A site built from aromatic rings, prolines and the long side chains of arginine and lysine poses a particular chemical problem. It offers nonpolar surface to bury, but that surface lies among charged and hydrogen-bonding groups that are costly to remove from water. The target here, an ORF6C domain-containing protein from Bacillales (possibly a single domain of the full protein), presented such a site, mostly on helices and partly on a loop between them. The binder was an antibody Fv.

Target sequence: MGVEQETLHLGEQRRIQKAIAGKVYELESNPAVHPELFKKLYREIKSRFEVSTYKEVKREDLQEVIRYIEGWAPRKVS

Starting design: VH: EVQLQQSGAELVKPGASVKLSCTSSGFTFLFSMMQWVKQRPEEGLEWIGRIIPLLGKTKYDPKFQGKATITVDTSSNTAYLQLNSLTSEDTALYYCTRADPFNPLSGVYWGQGTLVTVSA VL: DIQMTQSPASLSASVGETVTITCRASGNIGYALSWFQQKQGKSPQLLVYSASKLGDGVPSRFSGSGSGTQYSLKINSLQPEDFGTYYCQHFSTHSTTFGGGTKLEIK

All structures and all changes in binding were computed, and none came from experiment. Residues are numbered sequentially along each chain, without an antibody numbering scheme. Those of the binder are marked heavy or light, and unmarked residues belong to the target.

In the starting model, heavy Leu30 and Phe31 of CDR-H1 lay against Arg14 and Gln17, respectively. From CDR-H2, heavy Ile52, Leu54 and Leu55 covered the helical face running from Arg14 to Tyr25. In CDR-H3, heavy Phe102 met Phe38 and Tyr42, while heavy Pro104 and Leu105 rested on Pro31, Ala32 and Pro35. Light Phe91 and Thr93 of CDR-L3 reached Pro31, Tyr25 and Ser29. Each design was made from, and compared with, the best obtained up to that point, called the reference.

Heavy N103V/V108E, in CDR-H3, was favored by the calculation and became the reference. Valine at heavy 103 only grazed Pro35, as the asparagine had, and heavy 108 made no lasting contact with the target as either valine or glutamate. The differences lay elsewhere: heavy Phe31 gained packing against Phe38, while heavy Pro104 lost its contact with Pro31 and heavy Leu105 its contact with Ala32. The pair may have resettled the loop in a way that let two aromatic rings meet, though neither substitution could be credited alone.

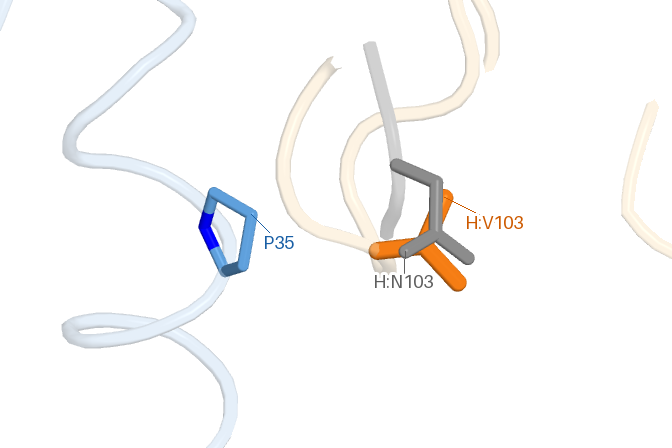
Heavy N103V beside target Pro35, with the old side chain in gray, the new one in orange and target residues in blue. Only one of the repeated predictions is pictured each time, with dashes for its possible hydrogen bonds; the discussion ignores those that don't recur across predictions.

The calculation strongly disfavored heavy L30Y. The leucine had packed against Arg14, whose methylene groups can offer a nonpolar surface beneath the charged tip. With tyrosine, the complex could not be modelled reliably, so no new contacts could be read. Aromatic rings often pair well with arginine, but this larger, more rigid side chain may not have fitted the space in CDR-H1.

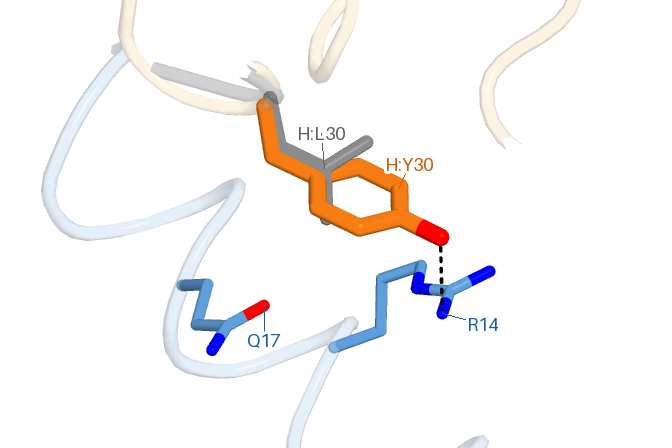
Heavy L30Y with target Arg14 and Gln17.

Heavy F31E/F102Y was also strongly disfavored. In the reference, heavy Phe31 lay against Gln17, Ala21 and Phe38 and hydrogen-bonded through its backbone to Tyr25, while heavy Phe102 packed against Phe38 and Tyr42. The design had no dependable binding geometry. Both substitutions brought polar groups to the region around Phe38, where a carboxylate in particular would be costly to bury, but their effects could not be separated.

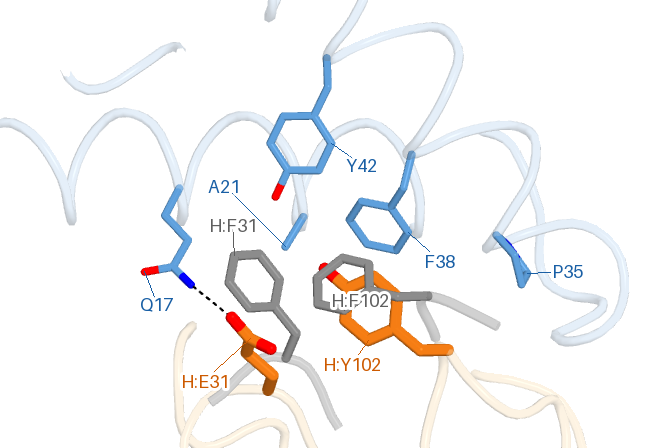
Heavy F31E/F102Y with target Gln17, Ala21, Pro35, Phe38 and Tyr42.

For heavy D100S/F102Y, the calculation was heavily unfavorable. Heavy Asp100 had no persistent contact with the target, so the serine removed a charge from CDR-H3 without removing a direct interaction. The tyrosine again added a hydroxyl to the ring facing Phe38 and Tyr42. The binder's placement became uncertain, and either substitution could have been responsible.

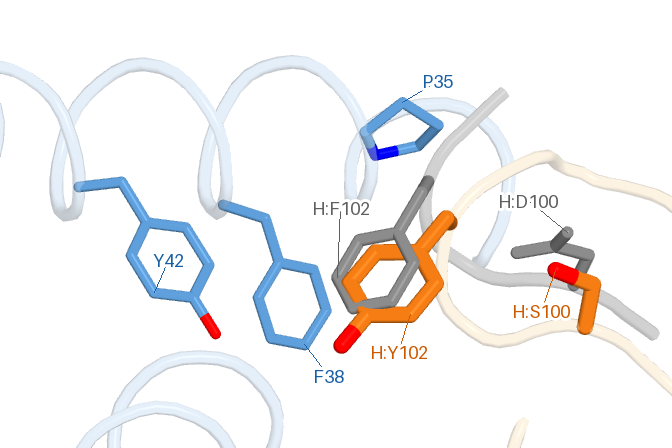
Heavy D100S/F102Y with target Pro35, Phe38 and Tyr42.

Heavy F102Y combined with light F91M was disfavored by a wide margin. Light Phe91 had rested on Pro31, a common pairing in which a flat aromatic face lies against the proline ring. Methionine is nonpolar but flexible and lacks that face. No trustworthy complex emerged, and with the ring at heavy 102 also altered, the cost of the methionine itself remained unknown.

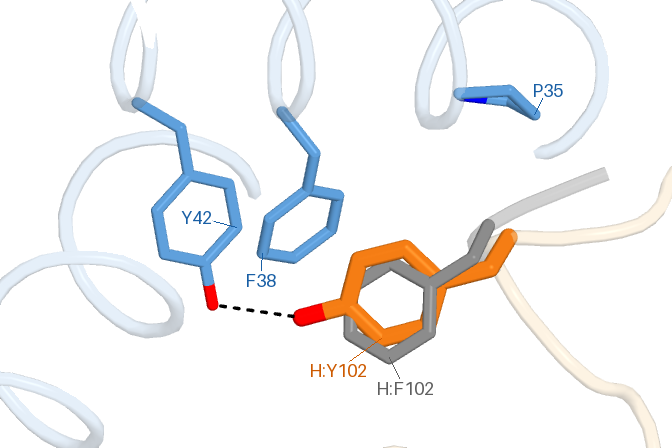
Heavy F102Y with target Pro35, Phe38 and Tyr42.

Heavy F102I with light T93Y was sharply disfavored. Isoleucine kept heavy 102 nonpolar but gave up the ring that had met Phe38 and Tyr42. Light Thr93 had packed against Ser29 and shared a backbone-to-backbone hydrogen bond with it, a close approach that may have left little room for tyrosine. Both explanations stayed tentative, since the design could not be positioned with confidence.

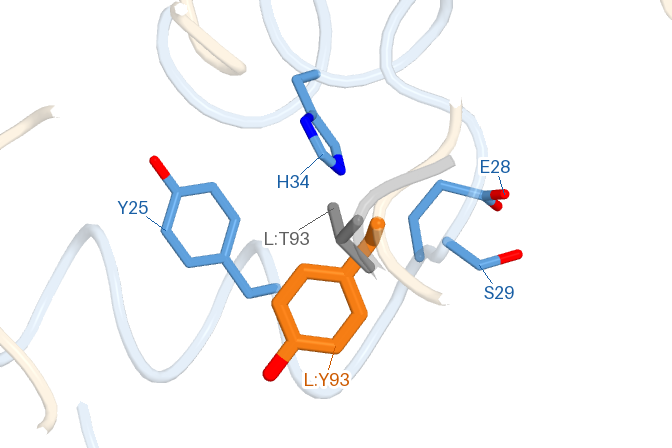
Light T93Y with target Tyr25, Glu28, Ser29 and His34.

The calculation disfavored heavy G56D/F102Y to a large degree. Heavy Gly56 made no regular contact with the target, but it directly followed the contacting leucines of CDR-H2, and glycine permits backbone turns that other residues adopt less easily. Aspartate might have disturbed that loop. However, the model was unreliable, and the tyrosine facing Phe38 and Tyr42 was an equally available explanation.

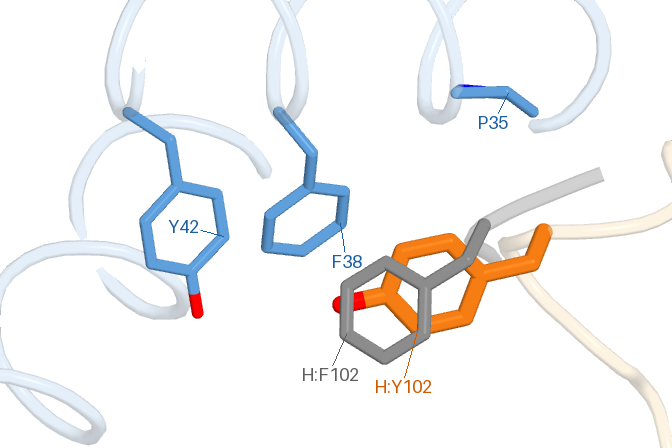
Heavy F102Y with target Pro35, Phe38 and Tyr42.

Heavy I52E together with light S50G was strongly disfavored. Heavy Ile52 had packed against Tyr25, whereas light Ser50 of CDR-L2 only brushed Ala32. No well-defined complex was obtained. Replacing a hydrocarbon side chain with a charged one against the tyrosine ring seemed the likelier liability, although the glycine could also have loosened its own loop.

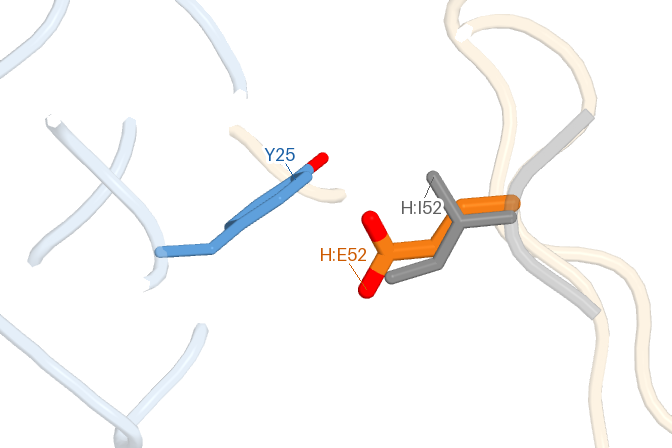
Heavy I52E, laid onto the earlier design's pose, with target Tyr25.

With heavy L55Y/P104K, the calculation again turned far against the design. Heavy Leu55 had lain against Lys18 and Gly22, where the absence of a target side chain lets a binder come close to the helix. Heavy Pro104 had only a marginal contact with Pro35, but it would have restrained the CDR-H3 backbone. Added bulk at the first position or lost rigidity at the second could account for the result, and the model was too uncertain to distinguish them.

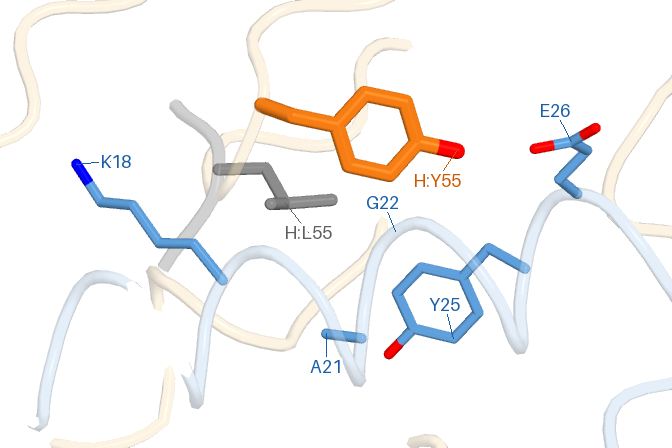
Heavy L55Y with target Lys18, Ala21, Gly22, Tyr25 and Glu26.

Heavy L30I was strongly disfavored by the calculation. Isoleucine has the same composition as the leucine that packed against Arg14, but branches closer to the backbone, and it gave no reliable complex. Taken with the tyrosine result, this suggested that the position depended on the particular shape of leucine, and that hydrophobicity alone was insufficient.

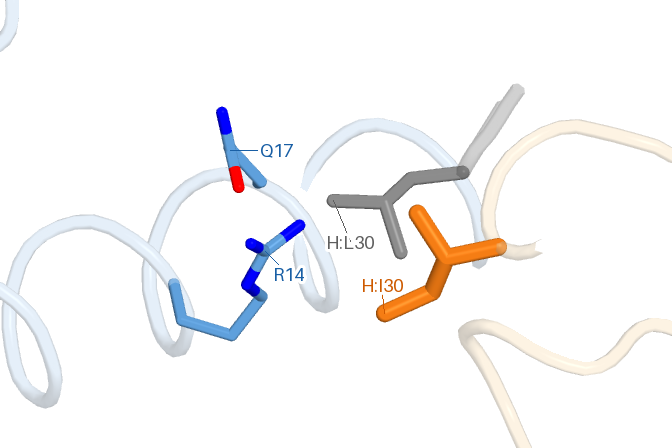
Heavy L30I with target Arg14 and Gln17.

On its own, heavy D100S was disfavored by a large margin, and the binder no longer had a well-defined placement. The contacts did not explain this, because the aspartate had no stable partner on the target. It may have supported the conformation of CDR-H3 from within the antibody. This substitution alone could have accounted for the outcome of the earlier pair that contained it.

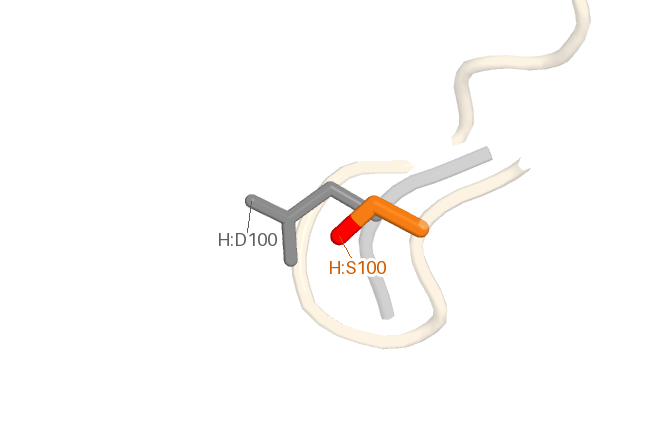
Heavy D100S, with no target residue near enough to be drawn.

Heavy F102Y alone was likewise strongly disfavored. The only difference was a hydroxyl on the ring that had packed against Phe38 and Tyr42, yet no credible complex remained. A plausible inference was that the hydroxyl lacked either room or a hydrogen-bonding partner in this aromatic cluster. The earlier designs containing this substitution therefore said little about the substitutions that accompanied it.

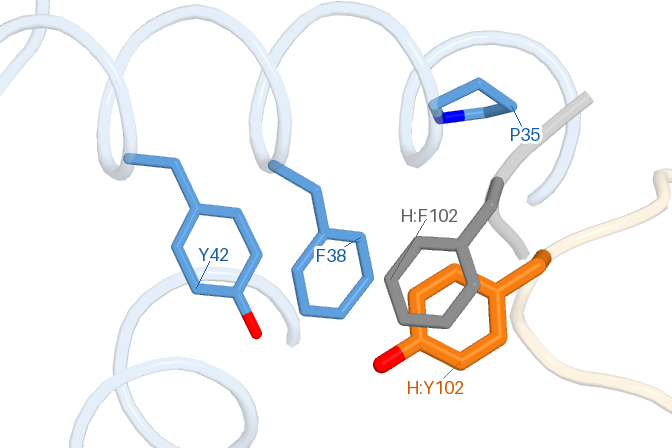
Heavy F102Y with target Pro35, Phe38 and Tyr42.

The calculation came out heavily against heavy I52P with light T93S. Proline would constrain the CDR-H2 backbone and shorten the side chain that had reached Tyr25. Serine could in principle keep the backbone hydrogen bond from light 93 to Ser29, but it lacks threonine's methyl group for packing. The uncertain model confirmed neither effect, and the loss could not be assigned to one chain.

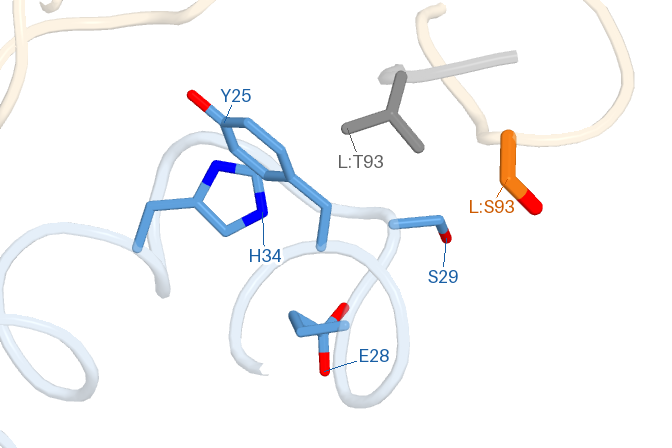
Light T93S, laid onto the earlier design's pose, with target Tyr25, Glu28, Ser29 and His34.

Light T93V/H94A was favored, and it replaced the reference. Light Val93 kept the packing and backbone hydrogen bond with Ser29 and also packed against Tyr25, a contact the threonine had made in the starting model but not in the reference. Valine resembles threonine in shape, with a methyl in place of the hydroxyl, which may have suited the aromatic ring better. Light His94 had scarcely reached Ser29, and the alanine made no consistent contact. The gain belonged to the pair.

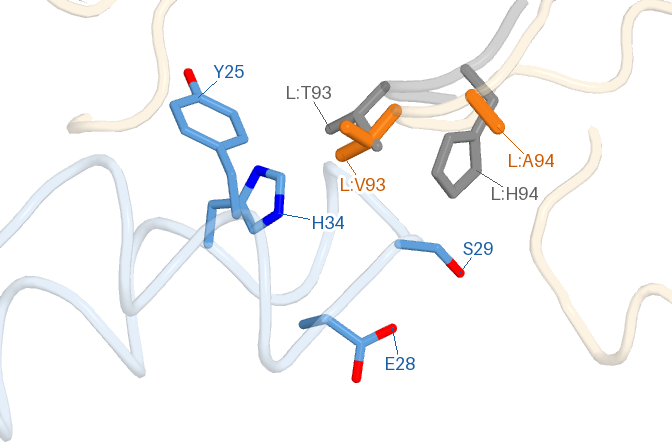
Light T93V/H94A with target Tyr25, Glu28, Ser29 and His34.

The calculation favored heavy G107S, which was carried forward into a new reference. Neither glycine nor serine at this CDR-H3 position held a contact with the target, so the interface offered no direct explanation. Serine allows fewer backbone conformations and may have helped hold the loop in its bound shape.

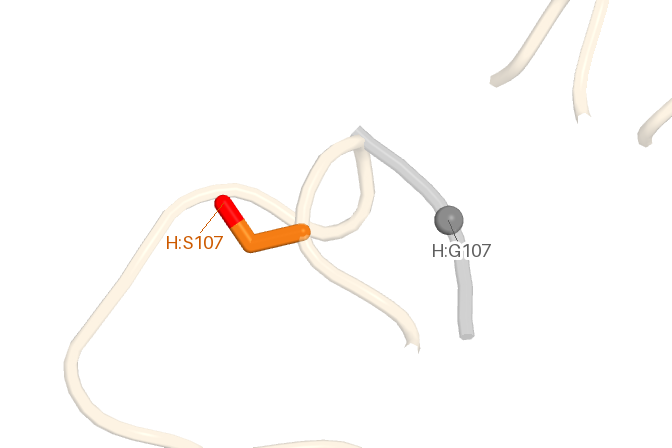
Heavy G107S, with the old binder laid onto the new pose and no target residue near enough to be drawn.

Heavy L30I/F31E was strongly disfavored. By this stage heavy Leu30 only skimmed Arg14, while heavy Phe31 still packed against Gln17, Ala21 and Phe38 and kept its backbone hydrogen bond to Tyr25. The design yielded no reliable complex. Glutamate seemed a poor match for that largely nonpolar pocket, but the isoleucine had already been strongly disfavored alone in an earlier reference, so the glutamate's share was unresolved.

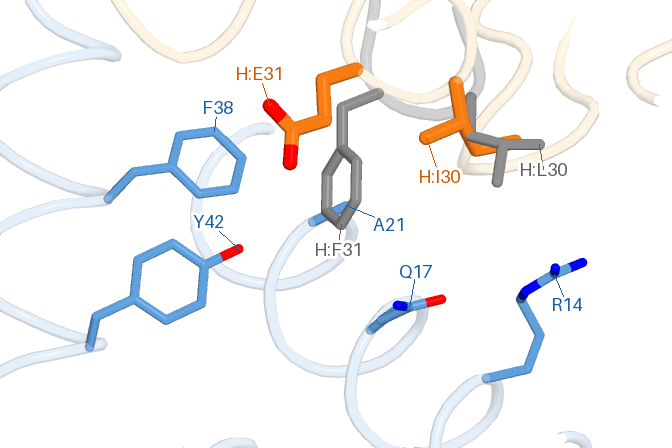
Heavy L30I/F31E, laid onto the earlier design's pose, with target Arg14, Gln17, Ala21, Phe38 and Tyr42.

Heavy P101V with light V93T was disfavored by a wide margin. Heavy Pro101 had packed against Phe38, whereas the valine lay against Tyr25 and hydrogen-bonded to it through the backbone. Light Thr93 kept the Tyr25 contact and the backbone hydrogen bond to Ser29, but no longer packed against Ser29. Elsewhere, heavy Phe31 lost Ala21 and heavy Met33 lost Pro31. The new hydrogen bond apparently did not offset these losses in packing, which could have stemmed from either substitution.

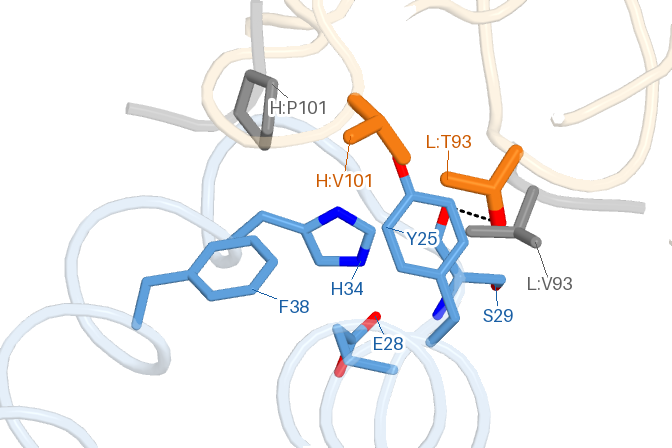
Heavy P101V and light V93T with target Tyr25, Glu28, Ser29, His34 and Phe38.

The best design overall carried heavy N103V/G107S/V108E and light T93V/H94A. The calculation strongly favored it over the starting design, although its predicted interface was only moderately confident.

Final design: VH: EVQLQQSGAELVKPGASVKLSCTSSGFTFLFSMMQWVKQRPEEGLEWIGRIIPLLGKTKYDPKFQGKATITVDTSSNTAYLQLNSLTSEDTALYYCTRADPFVPLSSEYWGQGTLVTVSA VL: DIQMTQSPASLSASVGETVTITCRASGNIGYALSWFQQKQGKSPQLLVYSASKLGDGVPSRFSGSGSGTQYSLKINSLQPEDFGTYYCQHFSVASTTFGGGTKLEIK

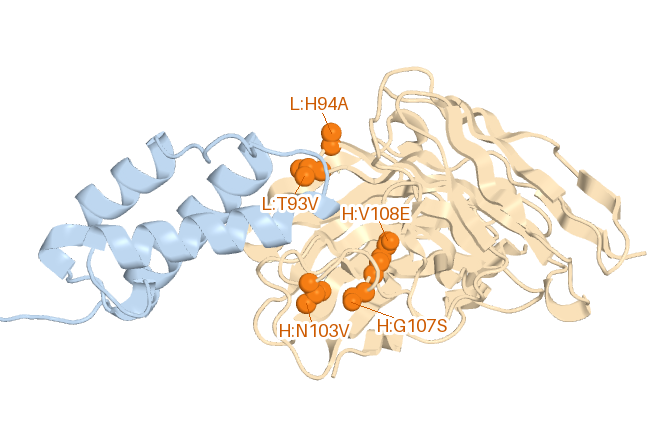
The final complex, with the target in pale blue, the binder in pale orange and side chains that differ from the start as orange spheres.

Taken together, the predictions favored closely fitted nonpolar side chains on a continuous patch of the target. Phe38 was enclosed by heavy Phe31, Pro101 and Phe102, the last also meeting Tyr42. Tyr25 was covered by heavy Met33, heavy Ile52 and light Val93, and Pro31 by heavy Met33, heavy Leu105 and light Phe91. Heavy Leu54 and Leu55 lay along the helix from Arg14 to Gly22, while light Ser92 and Val93 met Ser29, where a backbone hydrogen bond persisted.

The clearest predicted preferences, from single substitutions, were for phenylalanine over tyrosine at heavy 102, leucine over isoleucine or tyrosine at heavy 30, aspartate over serine at heavy 100, and serine over glycine at heavy 107. The last two showed that CDR-H3 residues could matter without steady target contact. On the weaker evidence of paired substitutions, the predictions favored valine at light 93 and proline at heavy 101, and argued against charge at heavy 31 or 52 and against a bulky ring at heavy 55 or light 93.